Designing a minibinder against ribonuclease H

How can a small helical protein grip a surface that mixes exposed hydrophobic side chains with charges of both signs? That is the problem posed by this site on ribonuclease H from the Rhizobium/Agrobacterium group, where a helical stretch lies beside a loop rich in asparagine and basic residues. Every structure and outcome here is computed by a prediction model rather than measured, and real binding may differ.

Target sequence: MFDQLIIYADGSYDPATQTGGWAFVVYEAGQLIHSAHGNDAGLTNNTFEVLAVTNAIMWVDGHAQGRQVVVRTDSVHVVEGCRHWRAIWRGNGWKRINPNQRAWKRQIPDAELWKKLDGFLLRHPTIEIEWCKAHSGIEGNEMVDRMARAAGKTSPP

Starting binder sequence: MTFEERFLELFMRAAMKFMRLYLKHAPSGESPEERLRFIRSSLRRIYEEALEDAEEEERDERRRQ

Here is the predicted structure of the unmutated complex.
Amino acid sequence: MFDQLIIYADGSYDPATQTGGWAFVVYEAGQLIHSAHGNDAGLTNNTFEVLAVTNAIMWVDGHAQGRQVVVRTDSVHVVEGCRHWRAIWRGNGWKRINPNQRAWKRQIPDAELWKKLDGFLLRHPTIEIEWCKAHSGIEGNEMVDRMARAAGKTSPP
Amino acid sequence: MTFEERFLELFMRAAMKFMRLYLKHAPSGESPEERLRFIRSSLRRIYEEALEDAEEEERDERRRQ
């Protein structure tokens, strides 16, 4: 009934500098109980969206094992990846579906990150990944959006 | 092979492979609307990737000239 954790995760990316930030916040019974953020160099906005959820689920693995968890993100890429594509990618050896000669050995974008996230999700099959609309007044989503952008503008510690 | 023929070859093979894998791993519990939304989004991704690959091949061919 209560005991469920609600986690919001978001990433931000600046293609001009090829850097970005990620953030997640954890709510229990409507109360913020944890937050985290970081930055990195990277290739795409999708990289940071996946980083945000990966870091959130790593936190669950270390601090909230066995809890009911819902992770919310405004990234369709992450939701589709976590709910559907990771099983498809795993069945295809983490390679791109496109079978052309140049790509036959090519891994999917962010393959090592996706393999890592997949491993955590397999250990926690009850974690749910949900989509939430960006910029629509959902406080947790707007909070992580601000945190991820701010993290992307600072040097890594 | 023309650019268009190469793009179509890449897209069609990828789309067919996607559909076979999707049917094997189809998630349970989703509404028909959610499933169709996923299929549409996924085919759009496959289309864009096939187009990028065809464009890269065309650029590489020009560099060899």
């Amino acid at each position: 009934m209560f005991d469920q954790l609600i986690i919001y995760a978001d990433g931000s990316y600046d293609p001009a500098t090829q850097t970005g930030g990620w953030a997640f916040v954890v709510y229990e019974a409507g109360q913020l109980i944890h937050s985290a953020h970081g930055n990195d160099a990277g290739l795409t906005n999708n990289t940071f969206e996946v980083l945000a959820v990966t870091n959130a689920i790593m936190w669950v693995d270390g601090h909230a094992q066995g809890r009911q968890v819902v992770v919310r993100t405004d990234s369709v890429h992450v939701v589709e990846g976590c709910r559907h594509w990771r099983a498809i990618w795993r069945g295809n050896g983490w390679k791109r579906i496109n079978p052309n000669q140049r790509a036959w050995k090519r891994q999917i974008p962010d393959a090592e990150l996706w393999k890592k996230l997949d491993g955590f999700l397999l250990r926690h099959p009850t974690i749910e990944i949900e989509w939430c609309k960006a910029h629509s007044g959902i406080e947790g989503n707007e909070m992580v959006d601000r945190m991820a952008r701010a993290a992307g503008k600072t040097s890594p510690p | 092979m023309t650019f268009e023929e190469r793009f179509l070859e890449l897209f069609m093979r990828a789309a067919m492979k996607f559909m076979r894998l999707y049917l094997k791993h189809a998630p349970s519990g989703e509404s028909p609307e959610e499933r169709l939304r996923f299929i549409r989004s996924s085919l759009r991704r496959i289309y864009e990737e096939a187009l990028e690959d065809a464009e890269e091949e065309e650029r590489d061919e020009r560099r060899r000239q």

The binder has 65 residues, so every higher number belongs to the target. Its first helix lies against target I88 and I97, its connecting loop meets target H84, and its second helix runs from target E80 and W85 toward R102. Each variant is made from, and compared with, the best design so far, called the baseline.

What does K17F/D60Q do to the starting design? Binder K17 hydrogen-bonds to target N92 and rests against I97, while binder D60 forms a salt bridge with target R102.

Result: Predicted binding is weaker, and the baseline stays. F17 keeps the I97 contact without the hydrogen bond, Q60 has no steady partner, and binder D53 loses its salt bridge to target R96. Lost charge pairing is a plausible cause, though neither substitution is tested alone.

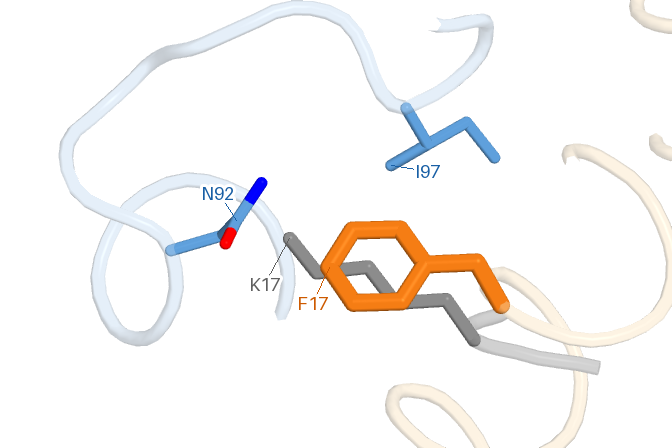
K17F beside target N92 and I97, with the old side chain gray, the new one orange and target residues blue. Here and below, any dashes link polar atoms that lie close in one sampled model; the text counts only contacts that most of the models share.

How does A14Y/H25L fare? Both positions are in the first helix, where A14 touches target I97 and H25 touches target A87.

Result: The pair is predicted to be deleterious and is dropped. Y14 hydrogen-bonds to target N98 and L25 meets I88 and G91, but binder F18 leaves I88 and K17 loses its bond to N92. The bulky tyrosine may shift how the helix sits.

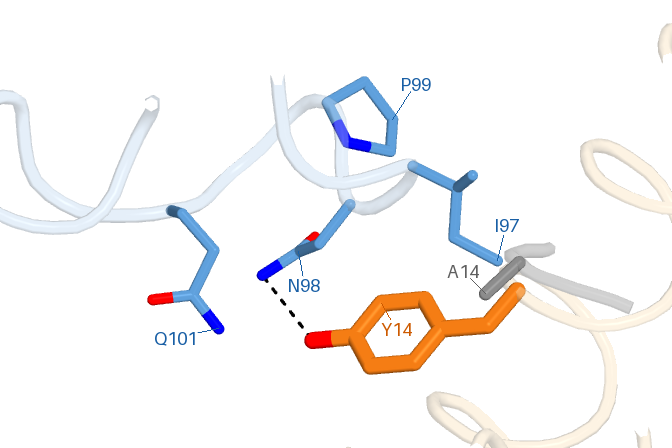
A14Y with target I97, N98, P99 and Q101.

What follows from R13E/K17R? In the first helix, R13 lies against target P99, and K17 contacts target N92 and I97.

Result: The predicted effect is neutral, so the baseline is unchanged. E13 only grazes P99, and R17 retains I97 but not the bond to N92. That hydrogen bond appears to be dispensable.

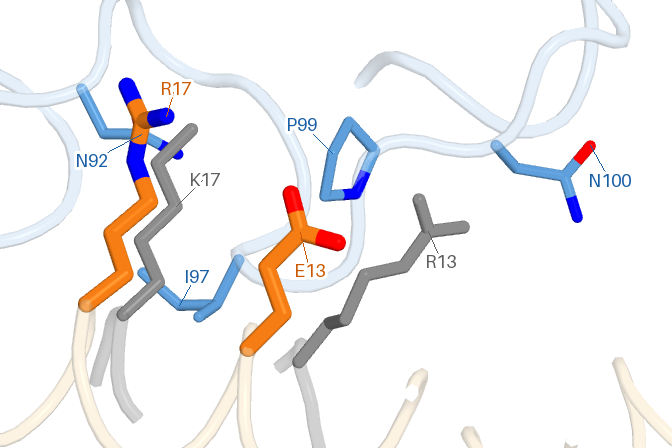
K17R and R13E with target N92, I97, P99 and N100.

What happens with K17L/P27V? Binder K17 offers a hydrogen bond to target N92 and packing to I97, while P27, in the binder's loop, rests on target H84.

Result: Predicted affinity is higher, and this variant becomes the baseline. L17 and V27 keep the contacts with I97 and H84. Target N98 trades its hydrogen bond with binder D53 for a backbone hydrogen bond with I46 and a contact with E49. Leucine may suit the nonpolar I97 better than a charged side chain does, but replacing the loop proline could also contribute.

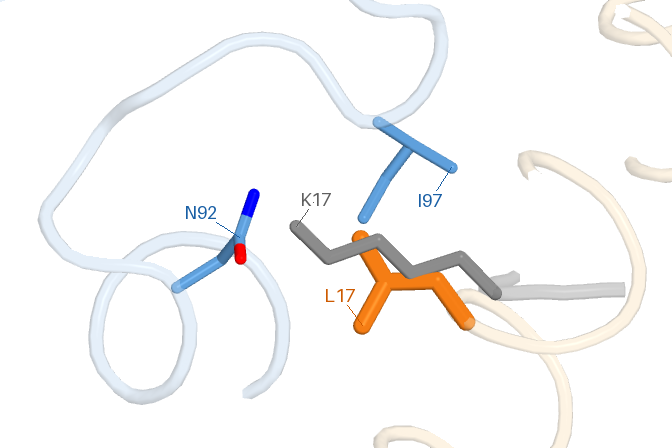
K17L next to target N92 and I97.

Does E56D/R63D change anything? In the new baseline's second helix, E56 pairs with target K105, and R63 sits near the like charge of target R102.

Result: Predicted binding is about the same, and the variant is not kept. D56 preserves the salt bridge and touches R102, while D63 makes no lasting contact. Binder R59 now approaches R102, so one repulsion may simply replace another.

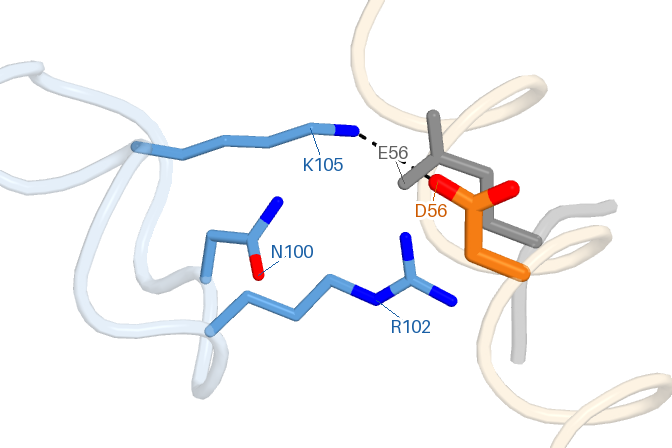
E56D among target N100, R102 and K105.

What is the effect of A14S/D53I? Binder A14 now touches target I97 and N98. In the second helix, D53 hydrogen-bonds to target N100 and forms a salt bridge with K105.

Result: The predicted effect is strongly negative, and the baseline stands. The binder cannot be placed reliably, so its new contacts are unknown. Isoleucine can make neither of the aspartate's polar interactions, which may explain part of the loss.

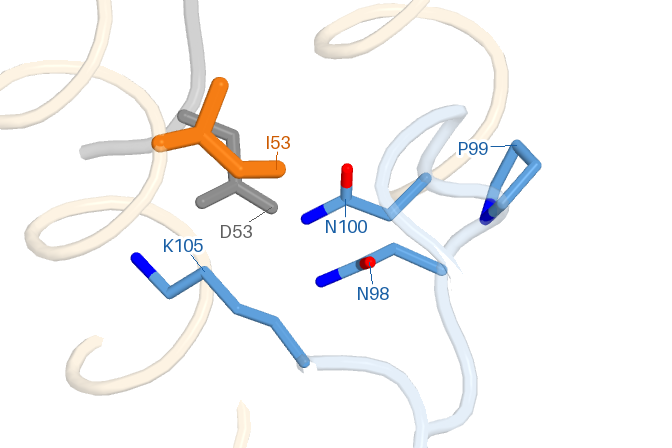
D53I with target N98, P99, N100 and K105.

How does R13N/S42I compare? Binder R13 only brushes target P99, whereas S42, in the second helix, sits against target W85.

Result: Predicted affinity is far lower, with no trustworthy arrangement of the complex, and the pair is discarded. A branched isoleucine may crowd the tryptophan where serine fits, although R13N could share the blame.

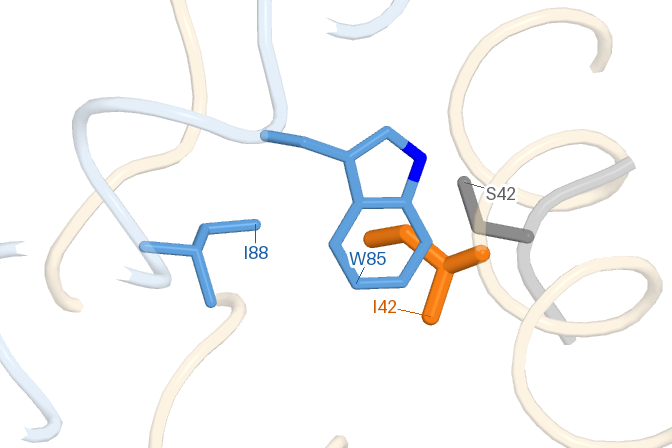
S42I beside target W85 and I88.

What comes of L21I/E30P? In the first helix, L21 contacts target I88, G91 and N92, and in the binder's loop, E30 hydrogen-bonds to target H84.

Result: The pair is predicted to be highly deleterious and is not kept. I21 has the same partners, but P30 hardly reaches H84, and binder Y22, H25 and V27 lose their contacts with target I88, A87 and H84, respectively. Proline may reshape the loop as well as removing the hydrogen bond, though branching at position 21 could also disturb the helix.

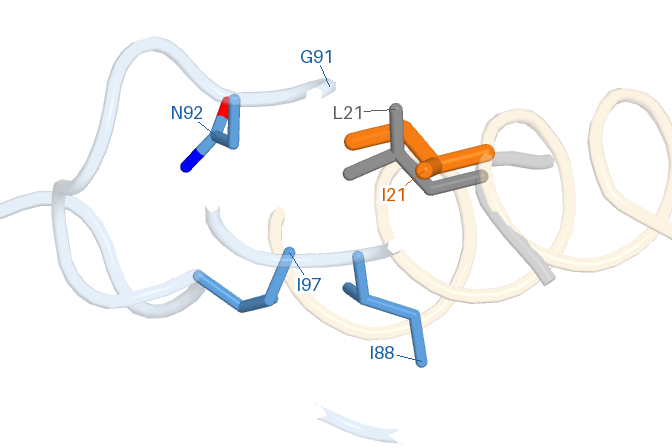
L21I with target I88, G91, N92 and I97.

What does Y22Q/F38N do? Binder Y22 leans on target I88, and F38, in the second helix, lies among target E80, H84, W85 and I88.

Result: Predicted binding is much weaker, and the baseline holds. No dependable binding geometry emerges. Exchanging two aromatic rings for smaller polar amides probably removes much of the cover over the target's hydrophobic patch.

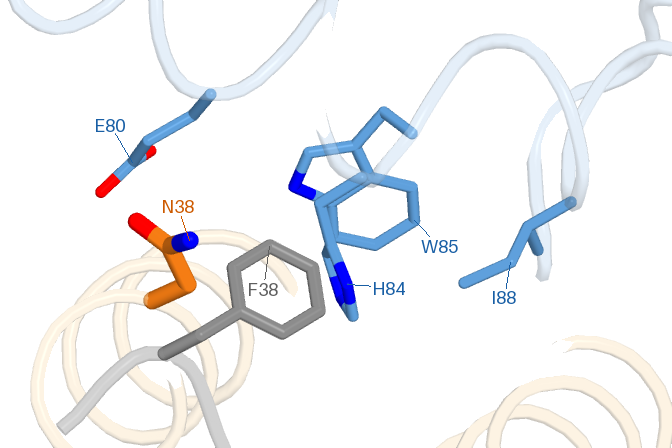
F38N among target E80, H84, W85 and I88.

And what about Y22F/I46L? Binder Y22 touches target I88, while I46, in the second helix, makes a backbone hydrogen bond with target N98.

Result: The predicted effect is large and negative, the binder's placement is uncertain, and the variant is dropped. The contacts do not explain this, since both substitutions are conservative and leucine has the same backbone groups. Side-chain shape at position 46 may matter for packing.

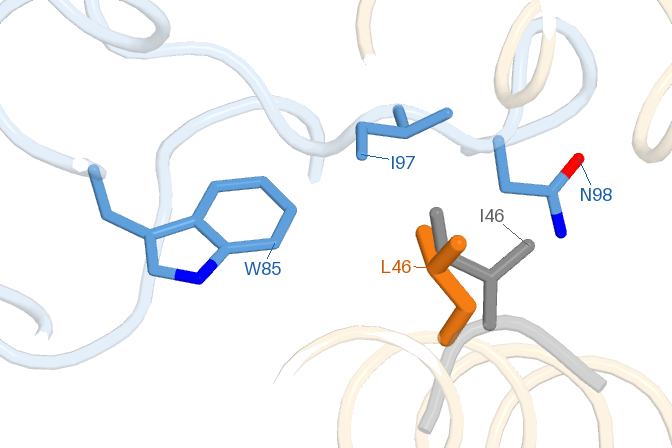
I46L with target W85, I97 and N98.

How does the design respond to V27E/D53V? Binder V27 rests on target H84, and D53 engages target N100 and K105.

Result: Predicted affinity is much lower, so the baseline remains. The model finds no convincing placement. A second nonpolar replacement at position 53 accompanies a large loss, suggesting that its polar contacts matter, although the new charge in the loop may also hurt.

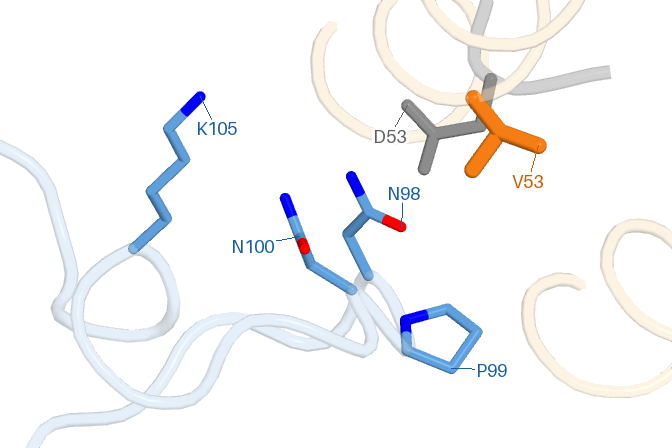
D53V near target N98, P99, N100 and K105.

What happens with A14S/E49D? Binder A14 touches target I97 and N98, while E49, in the second helix, forms a salt bridge with target R96 and lies against N98.

Result: Predicted binding is weaker, and the pair is set aside. S14 keeps both contacts, but D49 loses R96 and scarcely meets N98, and the backbone bond from binder I46 disappears. Aspartate may be too short to reach the arginine.

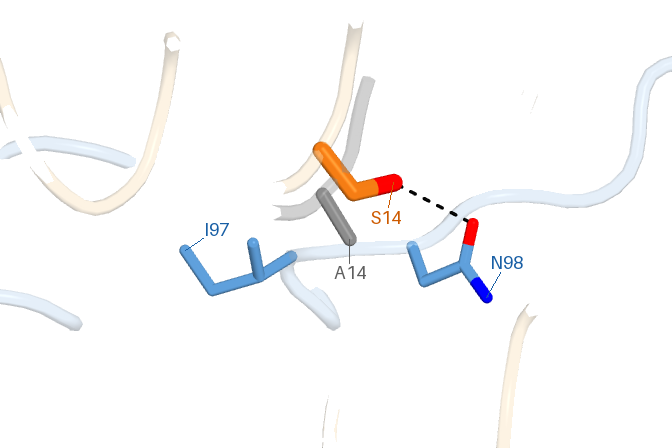
A14S beside target I97 and N98.

What is the effect of S41E/D53K? In the second helix, S41 hydrogen-bonds to target E80, and D53 interacts with target N100 and K105.

Result: The variant is predicted to be deleterious and is not kept. E41 has no steady partner, and K53 touches N100 without the hydrogen bond or the K105 salt bridge. Contacts along the first helix also rearrange. Each substitution puts a like charge near a former partner, so repulsion is a reasonable inference.

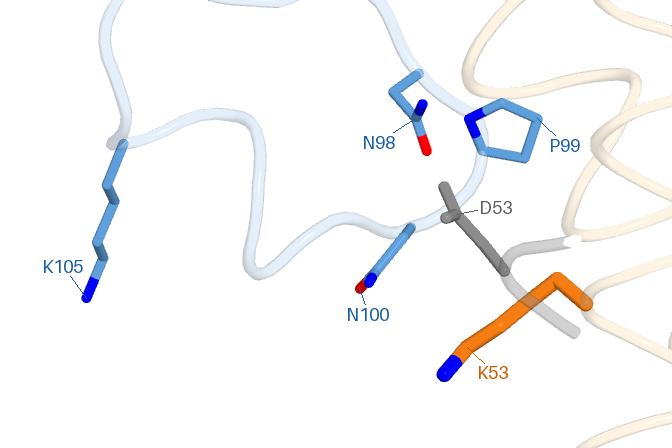
D53K with target N98, P99, N100 and K105.

How does A14S/D60E fare? Binder A14 lies against target I97 and N98, and D60 pairs with target R102.

Result: Predicted affinity is lower, leaving the baseline in place. E60 retains the salt bridge, but S14 only skims I97, N98 and P99, and binder I46 and E49 lose their contacts with N98. A looser fit against the target loop may be responsible, and either substitution could cause it.

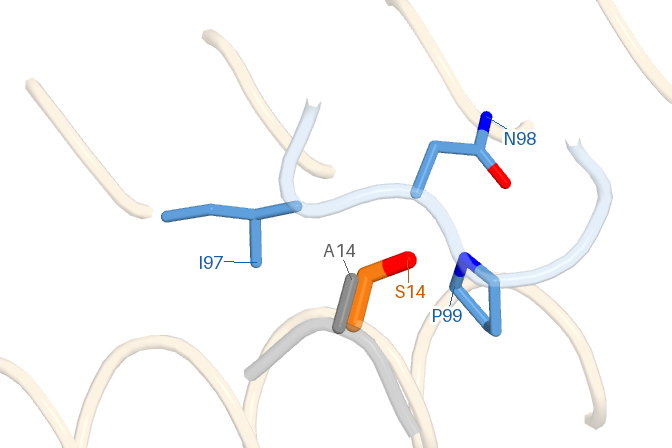
A14S with target I97, N98 and P99.

What follows from S41R/E58F? Binder S41 hydrogen-bonds to target E80, while E58, further along the same helix, has no steady target contact.

Result: The pair is predicted to be beneficial and becomes the baseline. R41 forms a salt bridge with E80 and lies against both it and V76. F58 also lacks a steady partner, and the I46 backbone bond is lost. Arginine's reach and complementary charge are the likeliest explanation, though an indirect effect of F58 cannot be excluded.

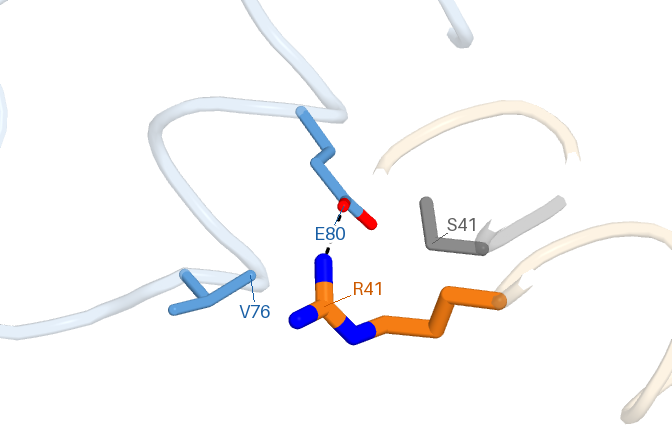
S41R beside target V76 and E80.

What does A14S/Y22F do in this baseline? Binder A14 touches target I97, and Y22 contacts target H84 and I88.

Result: The predicted effect is neutral, and the baseline is retained. S14 touches N98 instead, and F22 keeps both partners. Binder R45 gains a salt bridge to target E80 as D53 loses its bridge to K105. The tyrosine hydroxyl seems unnecessary here, and the earlier losses involving A14S or Y22F may reflect their companion substitutions or the different baseline.

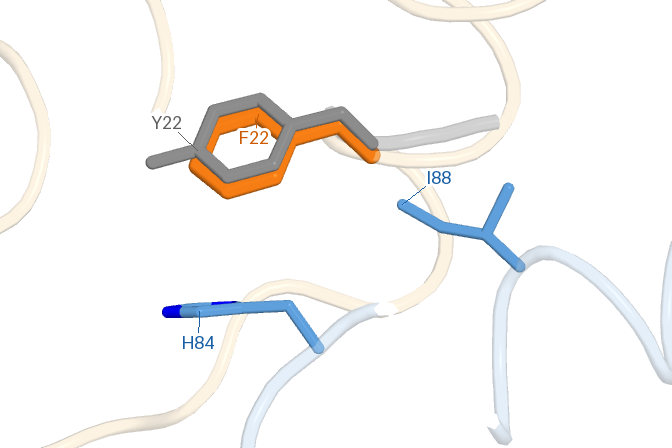
Y22F with target H84 and I88.

The best design overall carries K17L/P27V/S41R/E58F. Its predicted binding is far stronger than that of the starting design, and its interface is modelled with confidence.

Final binder sequence: MTFEERFLELFMRAAMLFMRLYLKHAVSGESPEERLRFIRRSLRRIYEEALEDAEEEFRDERRRQ

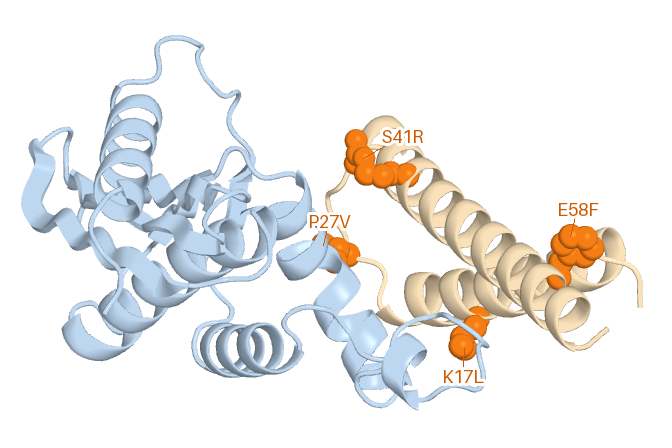
The whole final complex, with the target pale blue, the binder pale orange and side chains that differ from the start as orange spheres.

What, then, does this target want? The predictions favor a hydrophobic center, with binder F18, L21, Y22 and F38 covering the patch around target W85 and I88, a small residue at 14 and leucine at 17 against target I97, and V27 against target H84. Around it they favor complementary charges: arginine at binder position 41 for target E80, glutamate at 30 for target R83 and H84, and an acidic stripe of E49, D53, E56 and D60 facing target R96, K105 and R102.

Because the substitutions come in pairs, the warnings about single positions are inferences. The predictions disfavor polar amides in place of the rings at binder positions 22 and 38, nonpolar or positive residues at 53, an acid at 41, a shorter acid at 49, added bulk at 14 or 42, and proline at 30. Even exchanging leucine and isoleucine at 21 or 46 accompanies a large predicted loss, so side-chain shape deserves as much attention as charge.